# Editing an antibody Fv against an integron-associated effector binding protein

The target is an integron-associated effector binding protein domain-containing protein from Bacillota.

Target sequence (residues unprefixed): MINAHNIRFVQIPAMTVASIQCISTSPERDSLKAVIDFMGDIKLDNKISLIRHFGYVPQFDKCGNADIDIFERLIAIPENIEISEPFVKKIFPGGLYAACTVPIGFFDRVSKLKDIICAMPNYELVDNGQFDVIEEYLNPWNFSSYCIKQFFTDTQIDILVKVRKLYYII

Starting Fv (heavy chain H: and light chain L:, each numbered sequentially): VH: QVQLQESGPGLVKPSETLSLTCSVSGGSIRGHSLTWIRQPPGKGLEWVGYIFDSGSANYNPSLKSRITISVAPSKNHFSLELTSMTAADTAVYYCARDDVDTFQPLAYWGQGTLVTVSS VL: DIVMTQSPVSLPVTPGEPASISCNSSQSLSYRRWPDPLDWYLQKPGQSPKLMIYLVSDRAFGVPDRFSGSGSGTDFTLKISRVEAEDVGVYYCMQFLQVPDTFGPGTRVDIK

Here is the predicted structure of the unmutated complex.
Amino acid sequence: MINAHNIRFVQIPAMTVASIQCISTSPERDSLKAVIDFMGDIKLDNKISLIRHFGYVPQFDKCGNADIDIFERLIAIPENIEISEPFVKKIFPGGLYAACTVPIGFFDRVSKLKDIICAMPNYELVDNGQFDVIEEYLNPWNFSSYCIKQFFTDTQIDILVKVRKLYYII
Amino acid sequence: QVQLQESGPGLVKPSETLSLTCSVSGGSIRGHSLTWIRQPPGKGLEWVGYIFDSGSANYNPSLKSRITISVAPSKNHFSLELTSMTAADTAVYYCARDDVDTFQPLAYWGQGTLVTVSS
Amino acid sequence: DIVMTQSPVSLPVTPGEPASISCNSSQSLSYRRWPDPLDWYLQKPGQSPKLMIYLVSDRAFGVPDRFSGSGSGTDFTLKISRVEAEDVGVYYCMQFLQVPDTFGPGTRVDIK
Repeated sequence: MINAHNIRFVQIPAMTVASIQCISTSPERDSLKAVIDFMGDIKLDNKISLIRHFGYVPQFDKCGNADIDIFERLIAIPENIEISEPFVKKIFPGGLYAACTVPIGFFDRVSKLKDIICAMPNYELVDNGQFDVIEEYLNPWNFSSYCIKQFFTDTQIDILVKVRKLYYII
Repeated sequence: QVQLQESGPGLVKPSETLSLTCSVSGGSIRGHSLTWIRQPPGKGLEWVGYIFDSGSANYNPSLKSRITISVAPSKNHFSLELTSMTAADTAVYYCARDDVDTFQPLAYWGQGTLVTVSS
Repeated sequence: DIVMTQSPVSLPVTPGEPASISCNSSQSLSYRRWPDPLDWYLQKPGQSPKLMIYLVSDRAFGVPDRFSGSGSGTDFTLKISRVEAEDVGVYYCMQFLQVPDTFGPGTRVDIK
């Protein structure tokens, strides 16, 4: 249940990420498979607690977007790691985020998060460009062994929206 | 080929603890979801719970206070303990493993072992 | 809990004819643009269950192409294009969107 008591405000640093966009009939599954293969290739298994995994739907106005589904995944990596296609390096936008933890399968609550923030006197939503609503996957295991069943039944997700704190003189 | 075999007692007294072991051969348990399912005689399938080799487990809420599922990766085994057994727990118990490499949930099942709760 | 229902309860079939089994969930299994987390299992008489179809429509390894799955949201179907004697048994659907994973009550397919 999303309500004002379940919302956290967290400072997230800008970070180098490996990014993959998938355009397919099942872009969330296909991008996850690509990430699993990527994690096996880069051999970061002993640093599992440092691996952050984000996902979002890019906001672009597209001709024919009814026939093309897209999803983008972002994996935090050290700056100096070489990566290859189909992954590209990007910078995850740092800043202040409102965060709410939900189980997977309960995503229809995103509009409620934005509504609650808009009702708060001390915060406002910030335009974050293509990173409008970001998901962070809170998975404590070795990502290279990520199983689809565990994803659906055991994964908890932070829903992240960028905010700015408002200061009053009261 | 990956094969699973349940082992443990076929008869358990009321109020005692059931302990079952699933032995896996022809493949590893590492990286896969490891599941227990049960089937009361003449009835349908009931999911009991699963575990990953990390030790992260999920249990059916109807049984949660009585279940422990654990892994022994070095022995390629995983196990089920169910406390405070009653007649309602009489069932065939199956173990099963996913196949993460092909994304097939519950791809491999054991033969099942009948557990009867009787004095 | 997500409640799964199946129809028919029992399906007598003639070999060589098509068969169709329905599965319904008490709430939508759709999660964004993922395939719906809905599987089909066959339990042949005296045997353990076997995975037939996963994620609505993907055939498990070794499953003949006469088996197909379809559906989305709350309504799912398993079809057998030409039933063979070896297809006899109880078919279960299962969802794994939410804990606990839940099975349908089963559909018994028999020759006759």

Every structure and every change in binding described here comes from computation, with nothing measured.

## CDR-L1 and the heavy-chain loops

How do H:Ser33Asp, L:Tyr31Arg and L:Arg33Gln compare with the incumbent, the best design so far? Computed binding goes down sharply. H:Ser33 only grazes Cys147 and Lys149, but L:Tyr31 lies against Ile104, Gly105, Phe107 and Phe152, and L:Arg33 forms a salt bridge with Asp69. The variant cannot be placed reliably. A charge in that nonpolar patch or the loss of the bridge could be responsible.

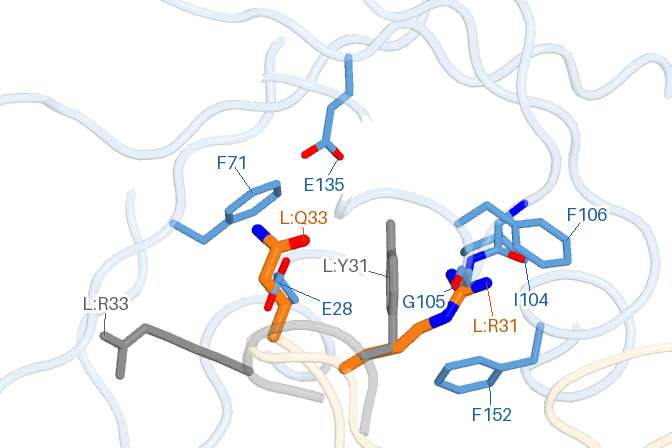
L:Arg33Gln and L:Tyr31Arg, overlaid on the earlier pose near Glu28, Ile104 and Phe152, with old side chains gray, new ones orange and target residues blue. Each close-up shows one of several predicted models, with close polar atoms joined by dashes; the text follows the consensus of the predictions, so the two can differ.

What follows from L:Arg33Tyr, L:Trp34Leu and L:Pro37Phe? The variant ranks far lower. In the incumbent, L:Trp34 nestles among Glu28, Arg29, Leu32, Ile148, Phe151 and Phe152, and L:Pro37 also meets Phe152. Leucine may be too small to replace the indole, though the uncertain pose and accompanying edits leave the cause open.

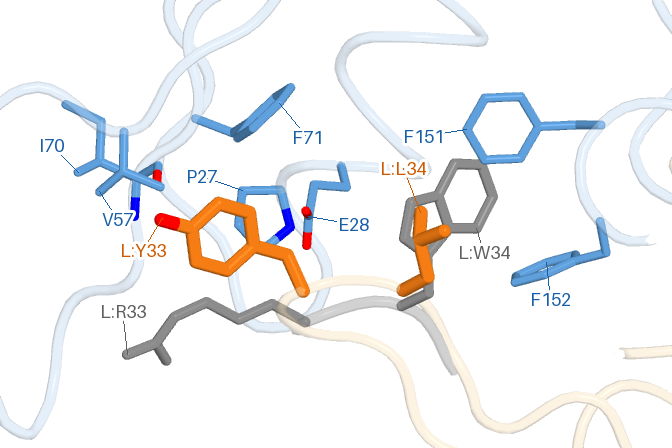
L:Trp34Leu and L:Arg33Tyr on the earlier pose, with Pro27, Glu28, Phe151 and Phe152.

What does L:Trp34Lys do alone? It is predicted to weaken binding greatly, and no dependable pose remains. This isolates the tryptophan. Its largely hydrophobic site probably needs a broad ring, which a thin, charged chain cannot supply.

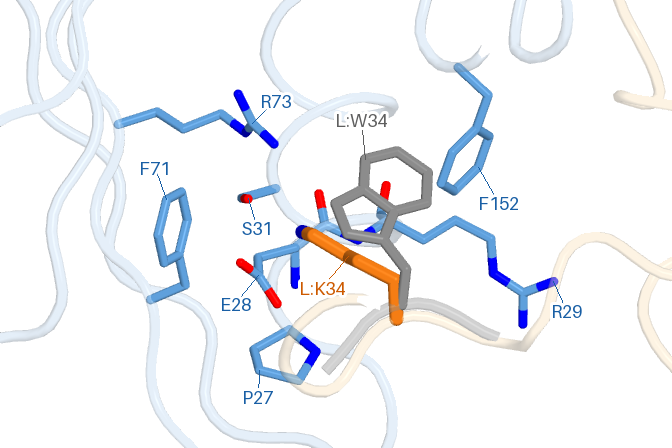
L:Trp34Lys on the earlier pose, near Glu28, Arg29 and Phe152.

How do H:Ser54Thr, H:Asp98Thr and H:Val100Thr fare? Together they are predicted to be harmless, and the incumbent stays. H:Thr54 gives up the contact with Trp141, and H:Thr100 those with Tyr146 and Cys147. Meanwhile H:Thr98 and H:Phe103 settle against Cys147, and H:Pro105 against Lys149. The gains may offset the losses, or these contacts may matter little.

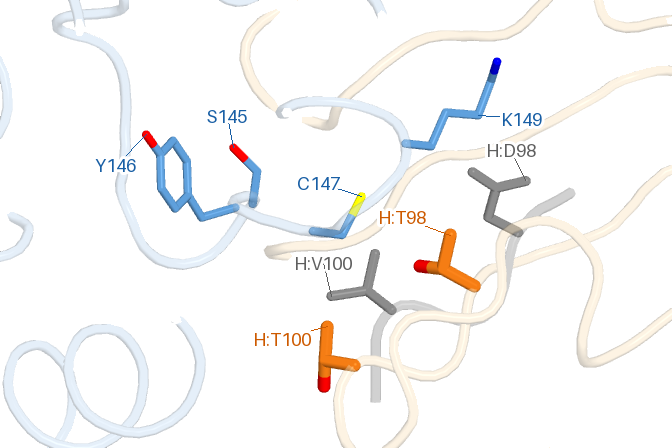
H:Val100Thr and H:Asp98Thr beside Tyr146, Cys147 and Lys149.

## CDR-H2, CDR-L3 and neighboring loops

What is the effect of H:Phe52Ile, H:Ser56Asp and L:Phe96Met? The variant is far inferior by the score. H:Phe52 normally covers Cys147 and Gln150, L:Phe96 covers Lys149 and Phe152, and H:Ser56 hydrogen-bonds to Asp154. The new arrangement is unresolved, but the edits remove aromatic surface and put an acid where Asp154 could repel it.

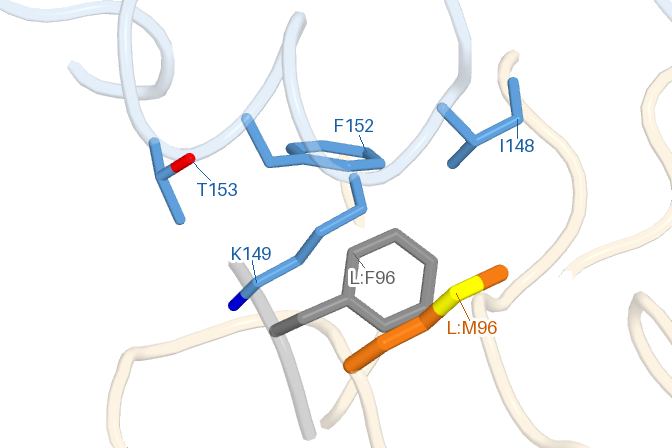
L:Phe96Met among Ile148, Lys149, Phe152 and Thr153.

Where do H:Val100Thr, L:Arg33Phe and L:Pro37Met rank? They rank lower, with an unreliable pose. H:Val100Thr appeared in a harmless combination, so suspicion leans toward CDR-L1. There phenylalanine cannot keep the Asp69 salt bridge, and flexible methionine replaces a rigid proline beside Phe152.

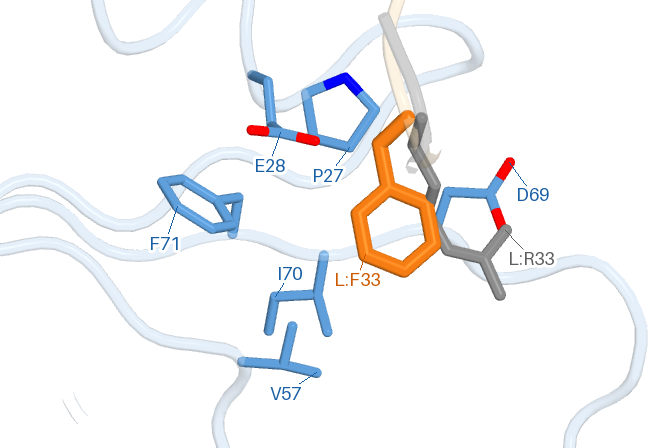
L:Arg33Phe near Pro27, Glu28, Val57 and Asp69.

What comes of L:Arg32Leu, L:Trp34Glu and L:Leu97Met? Computed binding drops steeply, and the complex is poorly defined. Leucine cannot reproduce the salt bridges from L:Arg32 to Glu28 and Glu135, while glutamate brings an acid into the tryptophan's site beside Glu28. Either could explain the drop, masking any effect of replacing L:Leu97 against Phe152.

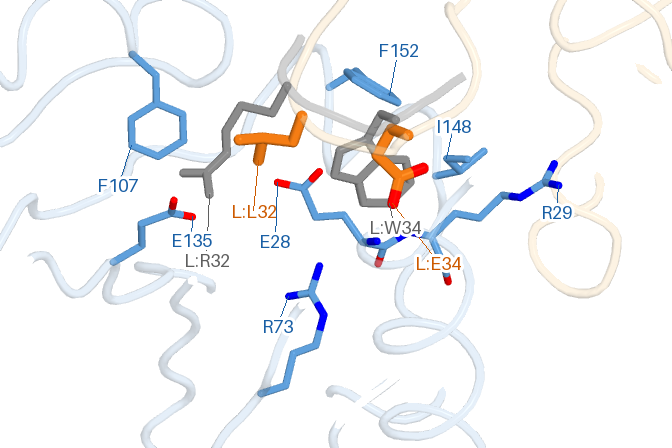
L:Trp34Glu and L:Arg32Leu on the earlier pose, with Glu28, Glu135, Ile148 and Phe152.

How does the Fv respond to H:Asp98Glu, H:Val100Thr and L:Gln98Leu? The combination is predicted to be harmful. In the incumbent, H:Asp98 brushes Cys147, H:Val100 rests on Tyr146 and Cys147, and L:Gln98 meets Phe106. With no trustworthy model of the variant, these contacts do not explain the decline.

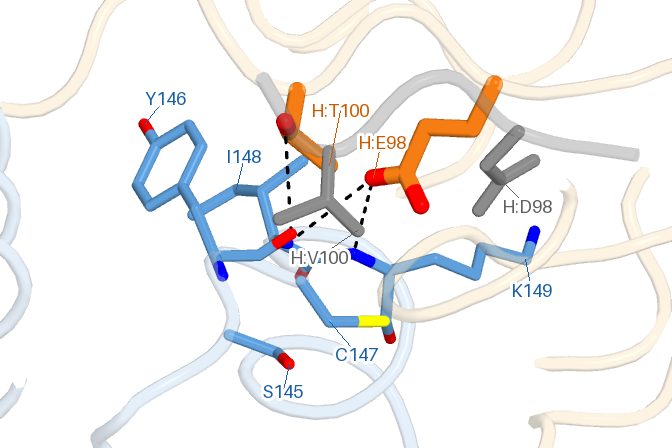
H:Val100Thr and H:Asp98Glu near Tyr146, Cys147 and Lys149.

What about H:Phe52Tyr, H:Phe103Ile and L:Phe96Tyr? Computed binding goes down, and the placement is doubtful. H:Phe103 had leaned on Lys33 and Ile36. The other edits add hydroxyls to rings beside Gln150 and Lys149, where they might lack room or a hydrogen-bond partner, but no edit is tested separately.

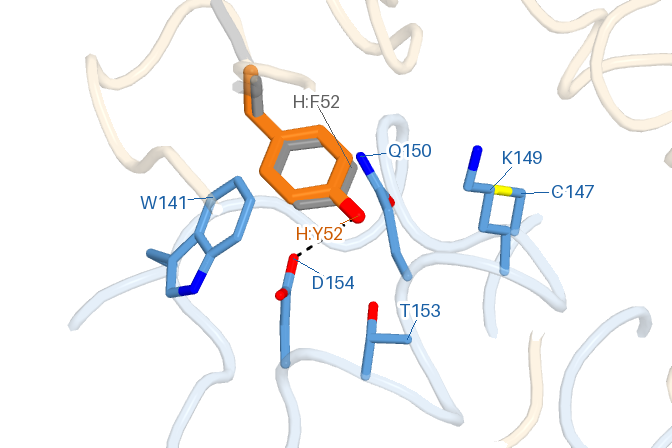
H:Phe52Tyr beside Cys147, Lys149, Gln150 and Asp154.

## The target's acidic residues

What happens with L:Arg32His alone? It ranks far lower and yields no convincing pose. Arginine reaches both Glu28 and Glu135, whereas histidine is shorter and mostly uncharged at neutral pH. Along with the earlier leucine variant, this suggests a need for both length and positive charge.

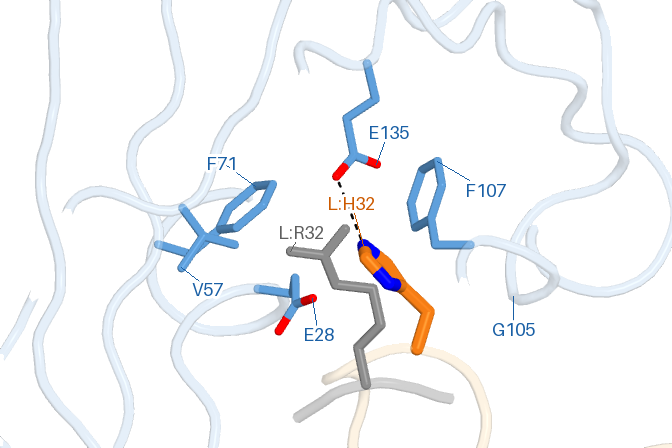
L:Arg32His near Glu28, Phe107 and Glu135.

How do H:Gly31Lys, H:Asn58Tyr and L:Leu97Tyr perform? They are predicted to strengthen binding, and all enter the new incumbent. H:Gly31 hardly reached Ser145, but H:Lys31 lies against Asn142. H:Tyr58 retains the hydrogen bond to Asp154 and adds packing against Thr153 and Asp154, while L:Tyr97 keeps the Phe152 contact. H:Phe52 gains Lys149 and Thr153, as L:Leu55 leaves Ile148 and L:Val99 leaves Thr153. Added surface with a preserved hydrogen bond is a plausible benefit, though the credit is shared.

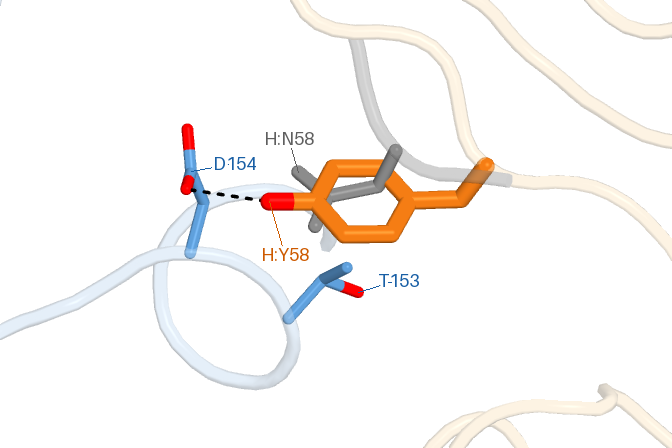
H:Asn58Tyr beside Thr153 and Asp154.

From there, what do H:Tyr58Asn, H:Val100Asp and L:Tyr31Ile do? The result is far inferior by the score, and its geometry is uncertain. The reversion removes the ring against Thr153 and Asp154, and aspartate puts a charge beside Ser145, Tyr146 and Cys147. Isoleucine replaces the ring lying on Ile104, Gly105 and Phe151. Both variants lacking L:Tyr31 fare badly, hinting that its shape matters, but each carries other edits.

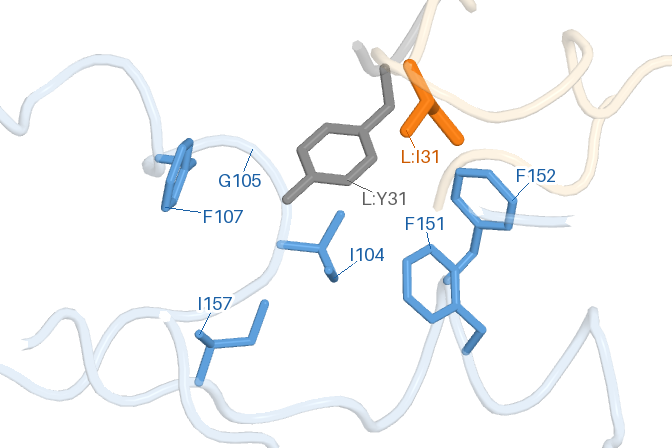
L:Tyr31Ile on the earlier pose, with Ile104, Gly105, Phe107 and Phe151.

## The tip of CDR-L1

What does L:Arg33Phe do by itself? It is predicted to weaken binding. Arginine contacts Pro27 and pairs with Asp69. Phenylalanine spreads over Pro27, Glu28, Val57 and Asp69, and its backbone hydrogen-bonds to Glu28. In this incumbent, the wider contact apparently does not repay the lost salt bridge.

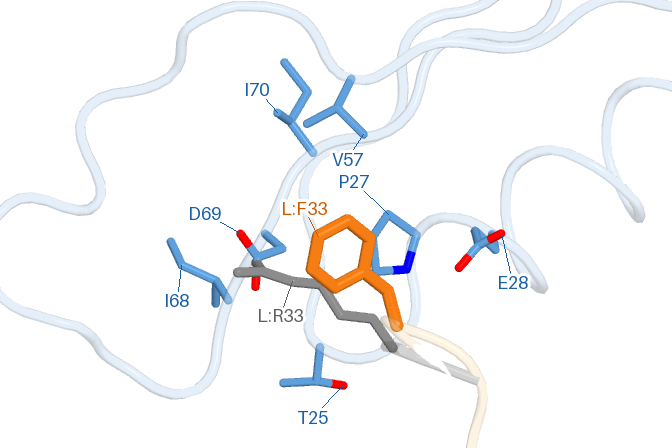
L:Arg33Phe among Pro27, Glu28, Val57 and Asp69.

How does L:Pro35Leu compare? It ranks lower. Proline sits against Ser26 and Arg29, while leucine only skims them and Phe152. Elsewhere, L:Trp34 loses a hydrogen bond to Glu28, H:Tyr50 its packing on Thr153, and H:Phe52 its packing on Cys147. Proline's constrained backbone may hold the loop in shape.

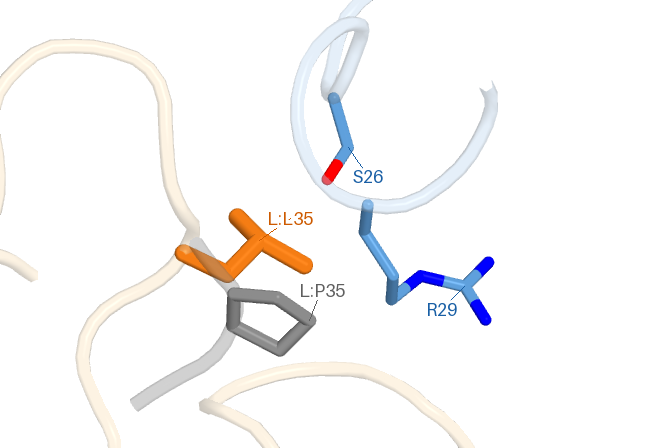
L:Pro35Leu next to Ser26 and Arg29.

And L:Arg33Lys? Computed binding is about the same, so arginine stays. Lysine preserves the Pro27 contact and the Asp69 salt bridge, and adds a backbone hydrogen bond to Ser26. Either long, basic side chain seems adequate here.

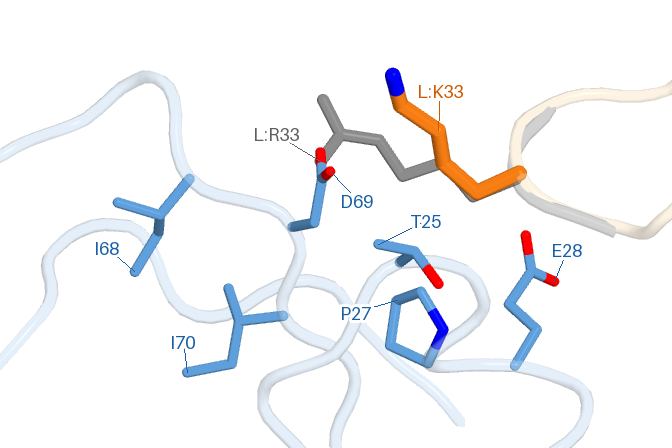
L:Arg33Lys near Pro27, Glu28 and Asp69.

## CDR-H3 and CDR-L1

What results from H:Phe103Gly? Computed binding goes up, and this variant becomes the incumbent. The ring had touched Lys33, Ile36, Tyr146 and Ile148, and glycine makes no lasting contact. H:Ser56 gains a hydrogen bond to Asp154 and L:Arg33 a salt bridge to Glu28, while L:Trp34 loses its hydrogen bond to Glu28 and L:Phe96 its contact with Phe152. Local contacts do not explain the gain. Less bulk or a freer backbone may let the Fv seat better, which would also fit the lack of improvement in the isoleucine variant.

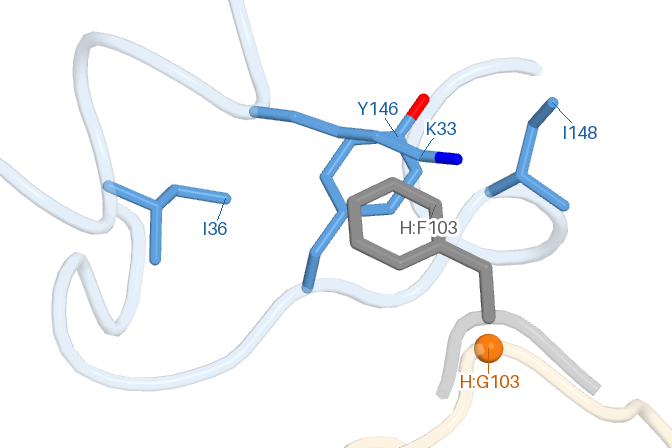
H:Phe103Gly with Lys33, Ile36, Tyr146 and Ile148.

On that incumbent, how do H:Val100Arg, L:Arg33Phe and L:Pro37Phe fare? The variant is superior by the score, and all the edits are kept. H:Arg100 only brushes Lys33, Ser145 and Tyr146, where valine packed against the latter pair. L:Phe33 trades the salt bridges to Glu28 and Asp69 for packing that extends to Val57 and backbone hydrogen bonds with Glu28. L:Phe37 keeps Phe152 and adds Ile148.

Elsewhere, H:Gly103 forms a backbone hydrogen bond with Ile148, H:Ser54 bonds to Asp154, and H:Pro105 meets Lys149. H:Tyr50 loses its hydrogen bond to Thr153, and L:Tyr31 leaves Ile104 and Phe151. L:Arg33Phe ranked lower alone, and L:Pro37Phe appeared in a much poorer variant lacking L:Trp34. Their value may therefore depend on context, and no single edit can claim this gain.

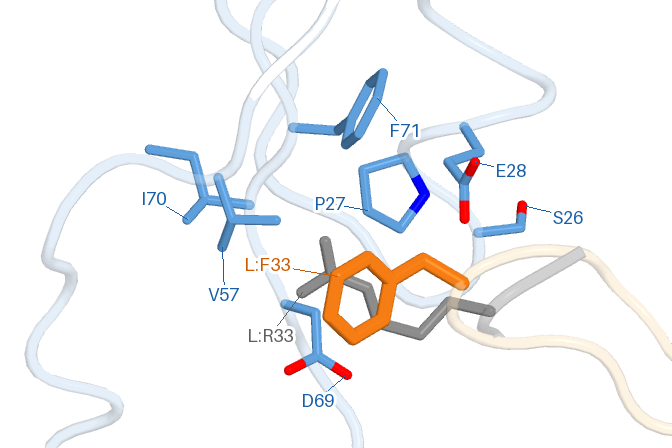
L:Arg33Phe with Pro27, Glu28, Val57 and Asp69.

## The whole interface

This last variant is the best overall, ranking far higher than the start with a confidently predicted interface. It carries H:Gly31Lys, H:Asn58Tyr, H:Val100Arg, H:Phe103Gly, L:Arg33Phe, L:Pro37Phe and L:Leu97Tyr.

Final Fv: VH: QVQLQESGPGLVKPSETLSLTCSVSGGSIRKHSLTWIRQPPGKGLEWVGYIFDSGSAYYNPSLKSRITISVAPSKNHFSLELTSMTAADTAVYYCARDDRDTGQPLAYWGQGTLVTVSS VL: DIVMTQSPVSLPVTPGEPASISCNSSQSLSYRFWPDFLDWYLQKPGQSPKLMIYLVSDRAFGVPDRFSGSGSGTDFTLKISRVEAEDVGVYYCMQFYQVPDTFGPGTRVDIK

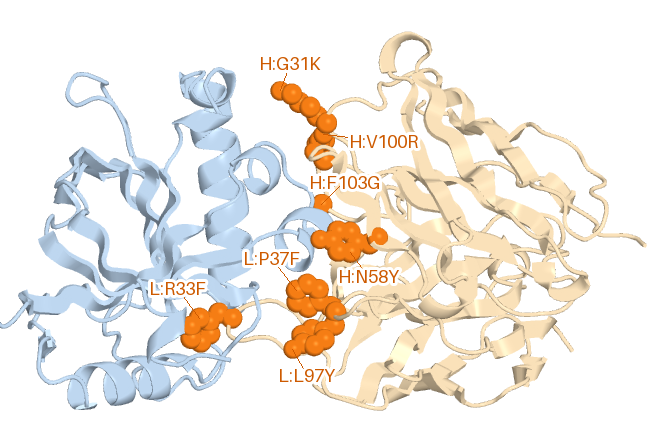
The final complex, with the target pale blue, the binder pale orange and side chains that differ from the start as orange spheres.

The predictions favor a binder anchored by CDR-L1. Single edits support keeping the large aromatic L:Trp34 against Leu32, Ile148 and Phe151, the long, basic L:Arg32 between Glu28 and Glu135, and the rigid L:Pro35 against Ser26 and Arg29. Near Asp69, L:Arg33 can be swapped for lysine, while phenylalanine appears in a higher-ranked design only alongside other changes. In CDR-H3, the bare backbone of H:Gly103 is preferred to a ring.

Evidence from combined edits is less certain. It favors aromatic L:Tyr31, L:Phe37 and L:Tyr97 around Phe152, H:Phe52 and L:Phe96 along Lys149, and the hydroxyl-bearing H:Ser54, H:Ser56 and H:Tyr58 around Asp154. The salt bridges from L:Asp58 to Arg29 and from L:Asp101 to Lys149 are present in both the starting and final models, but neither is tested.

The predictions argue against shrinking or charging L:Trp34, shortening or neutralizing L:Arg32, and loosening the loop at L:Pro35. More tentatively, they discourage replacing L:Tyr31 or placing an acid beside Asp154.